Target, an IS630 family transposase from bacteria: MARAFSDDLRSRVLAASRAGLSARAAAARFGIGISTAIAWIASSRLGQLKPARQGRRRGSRLDEHEAFIAGLIEGTKDITLNEMVARLLDERGMRIGRSGLDVWLRKRGFTFKKKTAHALEQERADLLKRRQAWFDNQPDLDPARLVFIDETGLSTKMARLRGRSLRGQRCRAGIPHGHWKTTTFTGALRLSGMTAPMVLDGAMNGEAFRAYVEQVLAPTLVRGDVVIMDNLPAHKAEGVRQAIENAGCQLLFLPPYSPDFNPIEKAFSKLKALLRAKAERSVKALWDTVGEVLKLFKPNECQNYFAACGYDPV

Starting minibinder, 63 residues: MIKLEGIDDLSEEEKEEVREEAEDILEDYGYDIDEDFVVKVLKNGFLKIQKPDGVFPLFFQRR

In silico complex, binder last:
């Protein structure tokens, strides 16, 4: 049949070239002429080699959101550009395209390297190995000694303003600077319940996490406790491990992408659902409401969270 | 009344700045500054704010 080649065939040839096949090997695999494969591959590479546009610098609407964006990257594991775009729209009211955000991030030295297909396969194998090791070691952990730490974001309706509200309106898509606050809850889950709670005015960062560990968590620890948390940059702040070990306790990091090993995720799902159901019109109620809700985490329920994640009290 | 802690190394001007910051954040959270809050100044640039009957603190990062 003498017809033009389909776009699907061209895409398959280009994918094979990106995977390391020569133009001759790709042509042989897909039953096309070598010159056709060469032309398709060359045309694709020319698109990749187009000069970057150059021009004078301009200010960006994103500049006022720099602290928020940095907090997303530091506090959110493996956040994508698309997720950051969604968070900027939902939480800051800033509409920005993915490419605009990418350019802004590169200007500030934030780099999201693309990984080769081989590197991604190797990272997946390493992940599975680390997850298997954690799974195999779970029976050796004494659930009565385990202290799971995590953070979660809370409602942005906390700010009290002179005159009871800013112009009588509180519910906006996105949060304007100066009148709305990012708020973070940090806490610990034991078999007995939620412990070591703290409300942070702002997004979590390494300095805030160190302060939490020193001032709130460590005083609750008992010699022989095993503190477990996600392997995030903020959790590796200077002094965090020292404060835990000075209390006679051990620090372990969960393997990546392993919420199924982390029972505090289940507790936080309940916490956020209860806070949403109690939706307060006044900022005053958030700090108090969290305190009330924490009392609802009973030992039997927390034991169920542990068991569901592989930490059976036996 | 707000009670300040961790202030031994602060000047009287710095203590007043801490009190003003604490009052501002407590008003933002909807609290009356006449209540007996405890505000501890931490060395790493945080205020630790404790309610009179509260079970846990609010942390505020100073500028």
């Amino acid at each position: 049949m003498a017809r033009a080649f389909s776009d699907d065939l061209r895409s398959r040839v280009l994918a094979a070239s990106r995977a390391g096949l020569s133009a001759r090997a790709a042509a042989a695999r897909f039953g096309i002429g070598i010159s056709t494969a060469i032309a398709w591959i060359a045309s694709s590479r020319l698109g990749q080699l187009k000069p970057a546009r150059q021009g004078r610098r301009r200010g960006s609407r994103l500049d006022e959101h720099e602290a928020f964006i940095a907090g997303l990257i530091e506090g959110t594991k493996d956040i994508t550009l698309n997720e950051m775009v969604a968070r900027l729209l939902d939480e800051r009211g800033m509409r920005i395209g993915r490419s605009g955000l990418d350019v802004w991030l590169r200007k500030r030295g934030f780099t999201f390297k693309k990984k080769t297909a081989h590197a991604l396969e190797q990272e997946r194998a390493d992940l599975l190995k680390r997850r298997q090791a954690w799974f195999d070691n779970q029976p050796d952990l004494d659930p009565a000694r385990l202290v799971f730490i995590d953070e979660t974001g809370l409602s942005t309706k906390m700010a009290r303003l002179r005159g009871r509200s800013l112009r009588g309106q509180r519910c906006r898509a996105g949060i304007p600077h100066g009148h709305w606050k990012t708020t973070t809850f940090t806490g610990a889950l034991r078999l007995s319940g939620m412990t070591a709670p703290m409300v942070l005015d702002g997004a979590m960062n390494g300095e805030a996490f160190r302060a939490y560990v020193e001032q709130v968590l460590a005083p609750t620890l008992v010699r022989g406790d095993v503190v477990i948390m996600d392997n995030l940059p903020a959790h590796k702040a200077e002094g965090v491990r020292q404060a835990i070990e000075n209390a006679g306790c051990q620090l372990l990091f969960l393997p990546p992408y392993s919420p199924d090993f982390n029972p505090i995720e289940k507790a936080f799902s309940k916490l956020k659902a209860l806070l949403r159901a109690k939706a307060e019109r006044s900022v005053k109620a958030l700090w108090d409401t969290v305190g009330e809700v924490l009392k609802l985490f009973k030992p039997n329920e927390c034991q169920n969270y542990f068991a569901a994640c592989g930490y059976d009290p036996v | 009344m707000i009670k300040l802690e961790g202030i031994d190394d602060l000047s009287e001007e710095e203590k007043e700045e801490v009190r003003e910051e604490a009052e501002d954040i407590l008003e933002d959270y909807g609290y009356d500054i006449d209540e007996d809050f405890v505000v501890k100044v931490l060395k790493n640039g945080f205020l630790k704010i404790q309610k009179p009957d509260g079970v846990f603190p609010l942390f505020f990062q100073r500028r």

The site centred on target strand M198 to D201, flanked by K181, a helix carrying E207 to V216, and another carrying W287 and D288. Binder residues 57 and 59 paired with that strand through backbone hydrogen bonds. Below, residues numbered up to 63 belong to the binder, and higher numbers to the target. All structures and all effects of sequence changes were computed, not measured.

## Positions 51 and 59

The first candidate changed K to H at position 51 and F to H at position 59. K51 had touched target W287 and formed a salt bridge with D288, while F59 lay against M198, L200, A211, Q215 and V216.

The variant seemed, in prediction, to bind far less strongly than the starting design, which remained the baseline. It could not be placed reliably on the target. Losing either the charge pair or the nonpolar packing may have been responsible.

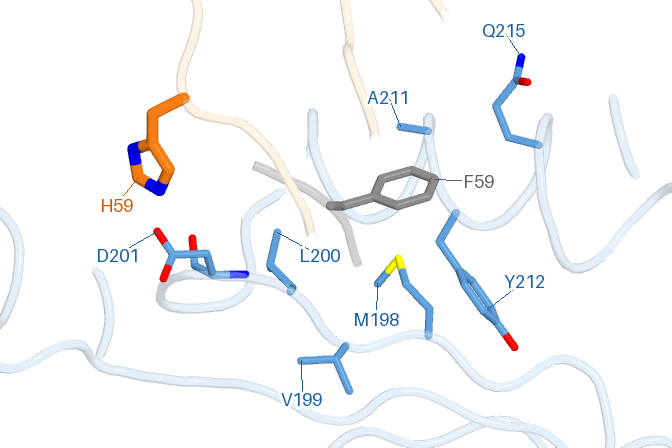
F (gray) to H (orange) at position 59, overlaid on the earlier pose, with target residues including M198, L200 and A211 in blue. These views use one predicted model apiece and draw its polar contacts as dashes; the text follows the consensus of the predictions, so the two can differ.

## Positions 44 and 59

This candidate changed N to Q at position 44, a loop residue that had grazed target E207 and A211, and F to L at position 59, which had spanned the target's strand and helix.

With both changes, the binder was predicted to grip better, and it became the baseline. Q44 hydrogen-bonded to E214. L59 kept the backbone pairing and the contacts with M198 and L200. Longer reach at 44 or an easier nonpolar fit at 59 could explain the gain.

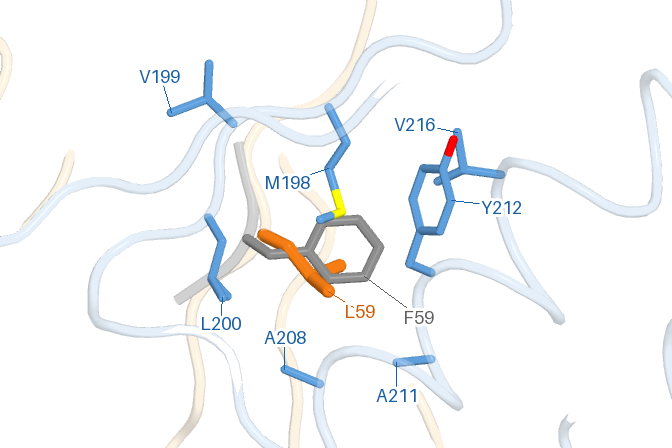
F to L at position 59, with target M198, L200, A211 and V216.

## Positions 25 and 55

Next came I to V at position 25 and V to D at position 55. I25, in the binder's helix, had rested on target D201; loop residue V55 had no lasting contact.

The result was a predicted affinity gain, and both changes were kept. V25 only brushed D201, and D55 found no steady partner. Less nonpolar bulk beside an acid may have helped, but the contacts gave no clear explanation.

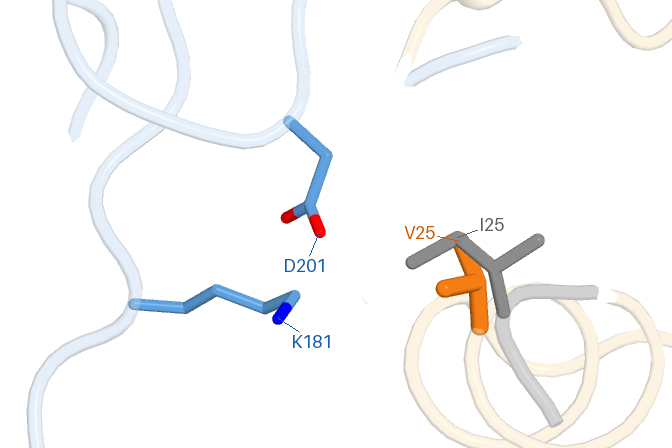
I to V at position 25, with target K181 and D201.

## Positions 28 and 37

The changes were D to E at position 28 and F to I at position 37. Helix residue D28 had formed a salt bridge with target K181, and strand residue F37 had skimmed W287.

Binding-wise, the variant was modelled as impaired. E28 kept the salt bridge but came close to target D201, suggesting repulsion between the acids. I37 lost touch with W287, which may also have mattered.

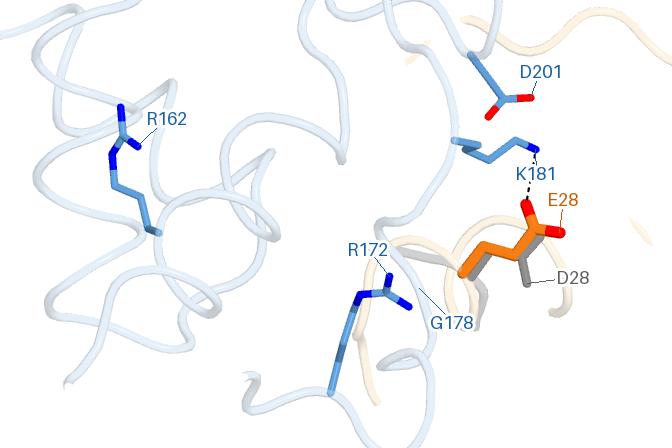
D to E at position 28, with target K181 and D201.

## Positions 56 and 60

This candidate changed F to Y at both position 56 and position 60. Loop residue F56 had nestled among target P197, W287, V290, G291 and L294, while strand residue F60 lay on D201.

It appeared to bind less strongly than the baseline in the prediction. Y56 hydrogen-bonded to the G291 backbone but lost V290 and L294; Y60 stayed on D201. The D28 salt bridge and a hydrogen bond from binder Y29 to T183 disappeared. A hydroxyl may have suited the nonpolar pocket around 56 poorly.

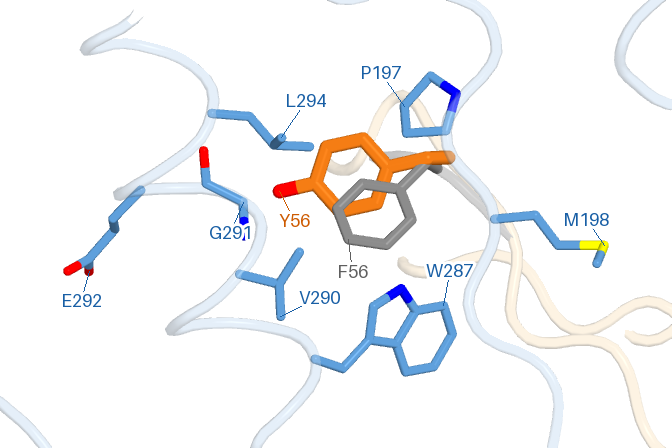
F to Y at position 56, with target P197, W287, G291 and L294.

## Positions 31 and 61

Y to I at position 31 was paired with Q to R at position 61. Loop residue Y31 had covered target A285, W287 and D288, hydrogen-bonding to both the side chain and backbone of D288. Q61 had hydrogen-bonded to E207.

With these changes, the binder's predicted grip was far worse. I31 touched only W287, while R61 formed a salt bridge with E207. The lost tyrosine contacts probably outweighed the new charge pair.

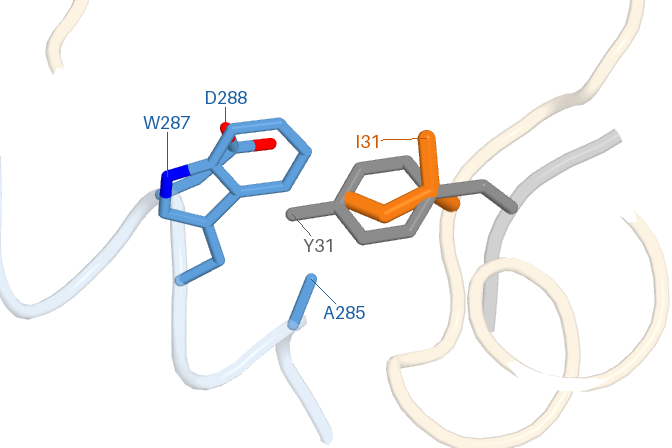
Y to I at position 31, with target A285, W287 and D288.

## Positions 42 and 57

Here the changes were L to S at position 42 and P to Y at position 57. L42 had leaned on target Q215, and the P57 backbone had paired with V199.

A large loss of predicted affinity followed. S42 hydrogen-bonded to Q215, and Y57 kept the pairing and reached V216, though binder K51 left W287. These contacts hardly explained so large a drop; proline may have been holding the loop in shape, or leucine supporting the binder's sheet.

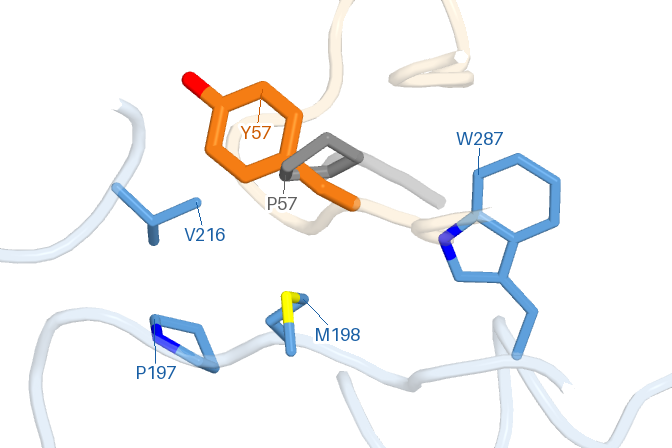
P to Y at position 57, with target P197, M198, V216 and W287.

## Positions 44 and 51

This candidate changed Q to M at position 44 and K to R at position 51. In the current baseline Q44 only grazed target E207 and R210, while K51 met W287 and D288.

Predicted binding was essentially unchanged, and the baseline stood. M44 settled on E207, and R51 kept the D288 salt bridge without resting on W287. Either positive side chain apparently served at 51.

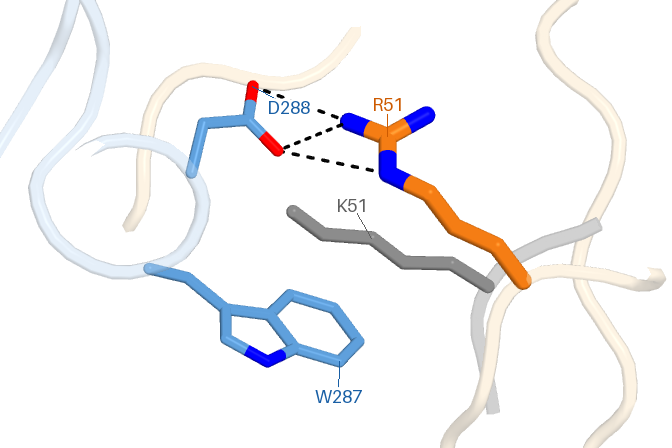
K to R at position 51, with target W287 and D288.

## Positions 46 and 51

F to Q at position 46 accompanied K to Q at position 51. Strand residue F46 had lain across target E207, A208 and A211, and K51 had paired with the charge of D288.

The computed variant seemed to bind less strongly than the baseline. Q46 hydrogen-bonded to the E207 backbone, and Q51 touched W287 and hydrogen-bonded to D288. These neutral bonds were probably poor substitutes for aromatic packing and a salt bridge.

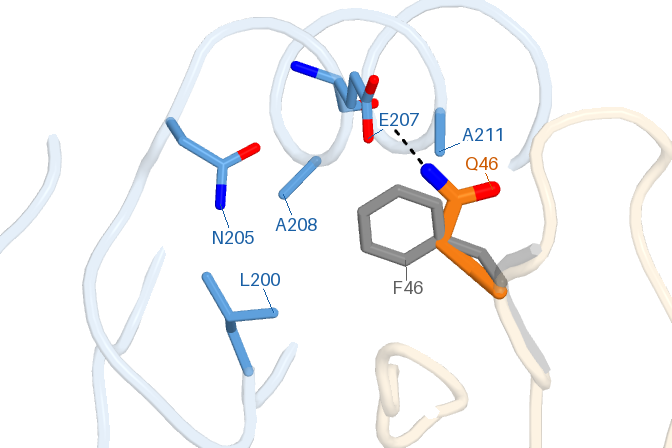
F to Q at position 46, with target E207, A208 and A211.

## Positions 31 and 51

Next were Y to I at position 31 and K to N at position 51. Both old residues had touched target W287 and made polar bonds to D288.

So changed, the binder was expected to grip far worse. Both new residues still met W287, and I31 also met A285, but neither engaged D288. Leaving that acid without these partners was a likely cause.

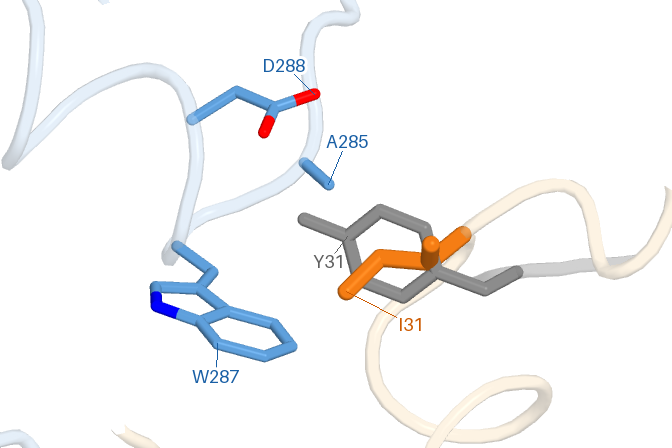
Y to I at position 31, beside target A285, W287 and D288.

## Positions 28 and 59

This candidate changed D to V at position 28 and L to Y at position 59. D28 had paired with target K181, and L59 had sat against M198 and L200.

Predicted affinity fell sharply, and no dependable bound arrangement emerged. Valine could not form the salt bridge, and tyrosine, like histidine earlier, may have been too polar for position 59.

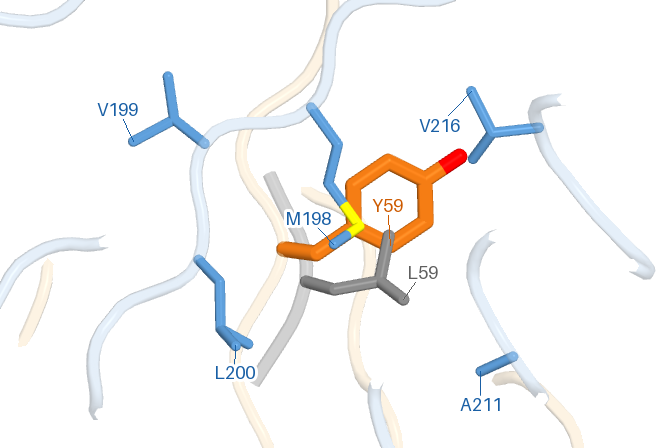
L to Y at position 59, with target M198, L200, A211 and V216.

## Positions 28 and 37

D to I at position 28 came with F to H at position 37. The old residues had supplied the salt bridge to target K181 and a light touch on W287, respectively.

In binding terms, the modelled variant was severely impaired. I28 still lay against K181 but offered no opposite charge, and H37 made no stable contact. The missing salt bridge was a plausible cause, though histidine might also have unsettled the binder's fold.

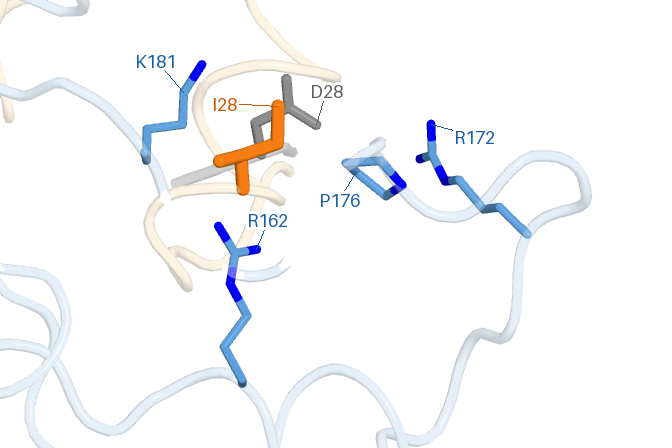
D to I at position 28, with target R162, R172, P176 and K181.

## Positions 58 and 63

The changes were L to V at position 58 and R to K at position 63. Strand residue L58 had contacted target V199 and W287, and the terminal R63 had sat near the like-charged K181.

This candidate seemed to bind less strongly than the baseline, as modelled. V58 kept both partners, K63 had none, and binder Y29 lost its hydrogen bond to T183. The shorter valine may have filled the space less well.

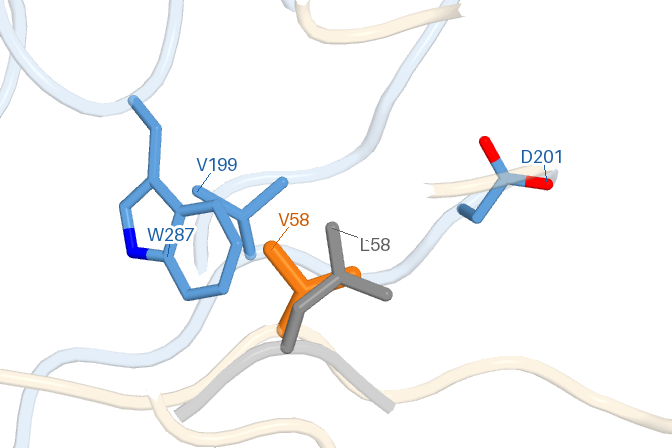
L to V at position 58, with target V199, D201 and W287.

## Positions 54 and 60

This candidate changed G to E at position 54 and F to A at position 60. Loop residue G54 had no regular target partner, and F60 had rested on D201.

With this pair, the binder was predicted to grip better and became the baseline. E54 made no steady contact, and A60 scarcely reached D201. Elsewhere, binder Q44 engaged A211 and E214, F56 reached F185, and Q61 lost its bond to E207. Removing the ring may have let the binder settle differently, although a contribution from E54 could not be excluded.

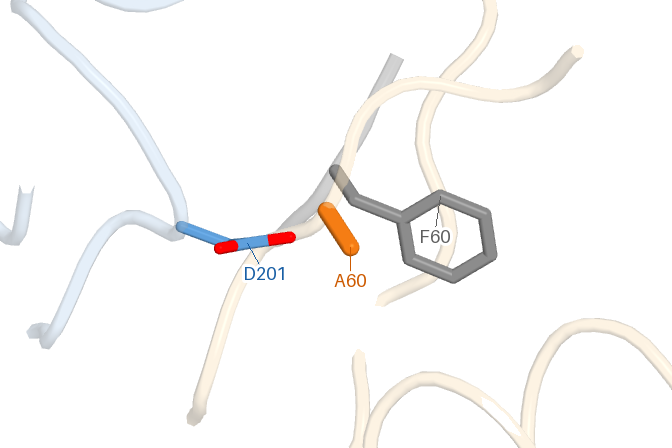
F to A at position 60, with target D201.

## Positions 32 and 55

D to Y at position 32 was combined with D to S at position 55, both in loops. D32 had no persistent contact, and D55 just brushed target P197.

The outcome was a predicted affinity loss, and neither change was kept. Neither new residue engaged the target, while binder F56 lost F185 and P57 lost its packing against M198 and V216. The effect was probably indirect, perhaps through loop shape or reduced negative charge.

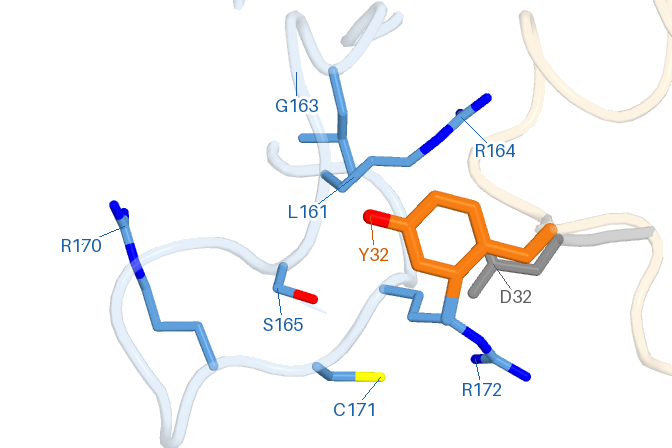
D to Y at position 32, with target L161, R164, R170 and R172.

## The resulting design

The best design overall was: MIKLEGIDDLSEEEKEEVREEAEDVLEDYGYDIDEDFVVKVLKQGFLKIQKPDEDFPLLAQRR

It carried I to V at position 25, N to Q at 44, G to E at 54, V to D at 55, F to L at 59 and F to A at 60. Its predicted binding was far better than that of the starting design, and its interface was modelled with confidence.

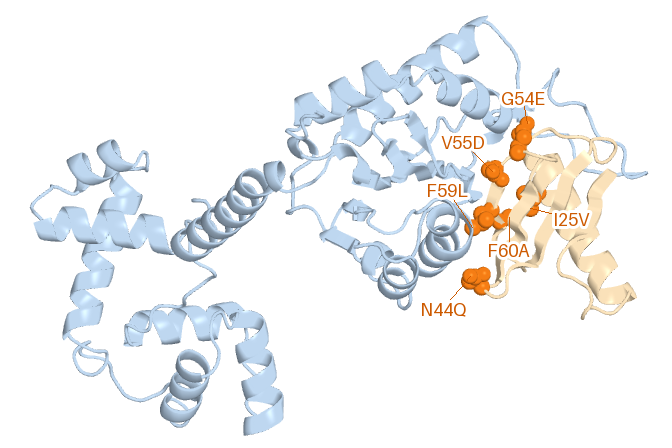
The final complex, with the target pale blue, the binder pale orange and side chains that differed from the start as orange spheres.

## What the predictions favored

The predictions favored backbone pairing from binder positions 57 and 59 to target V199 and D201, surrounded by nonpolar side chains: F56 in the pocket by W287, P57 and L58 next to it, L59 on M198, and L42 and F46 on the neighbouring helix. Around that core, they favored aspartate at 28 for target K181, tyrosine at 31 and a positive residue at 51 for D288, and glutamine at 44 within reach of E214. The best design also had smaller side chains at 25 and 60, beside D201.

Because changes came in pairs, each preference remained an inference. On that evidence, the things to avoid were polar rings at 56 or 59, nonpolar residues at 28, a shorter side chain at 58, polar replacements at 42 or 46, tyrosine in place of P57, and stripping D288 of its partners.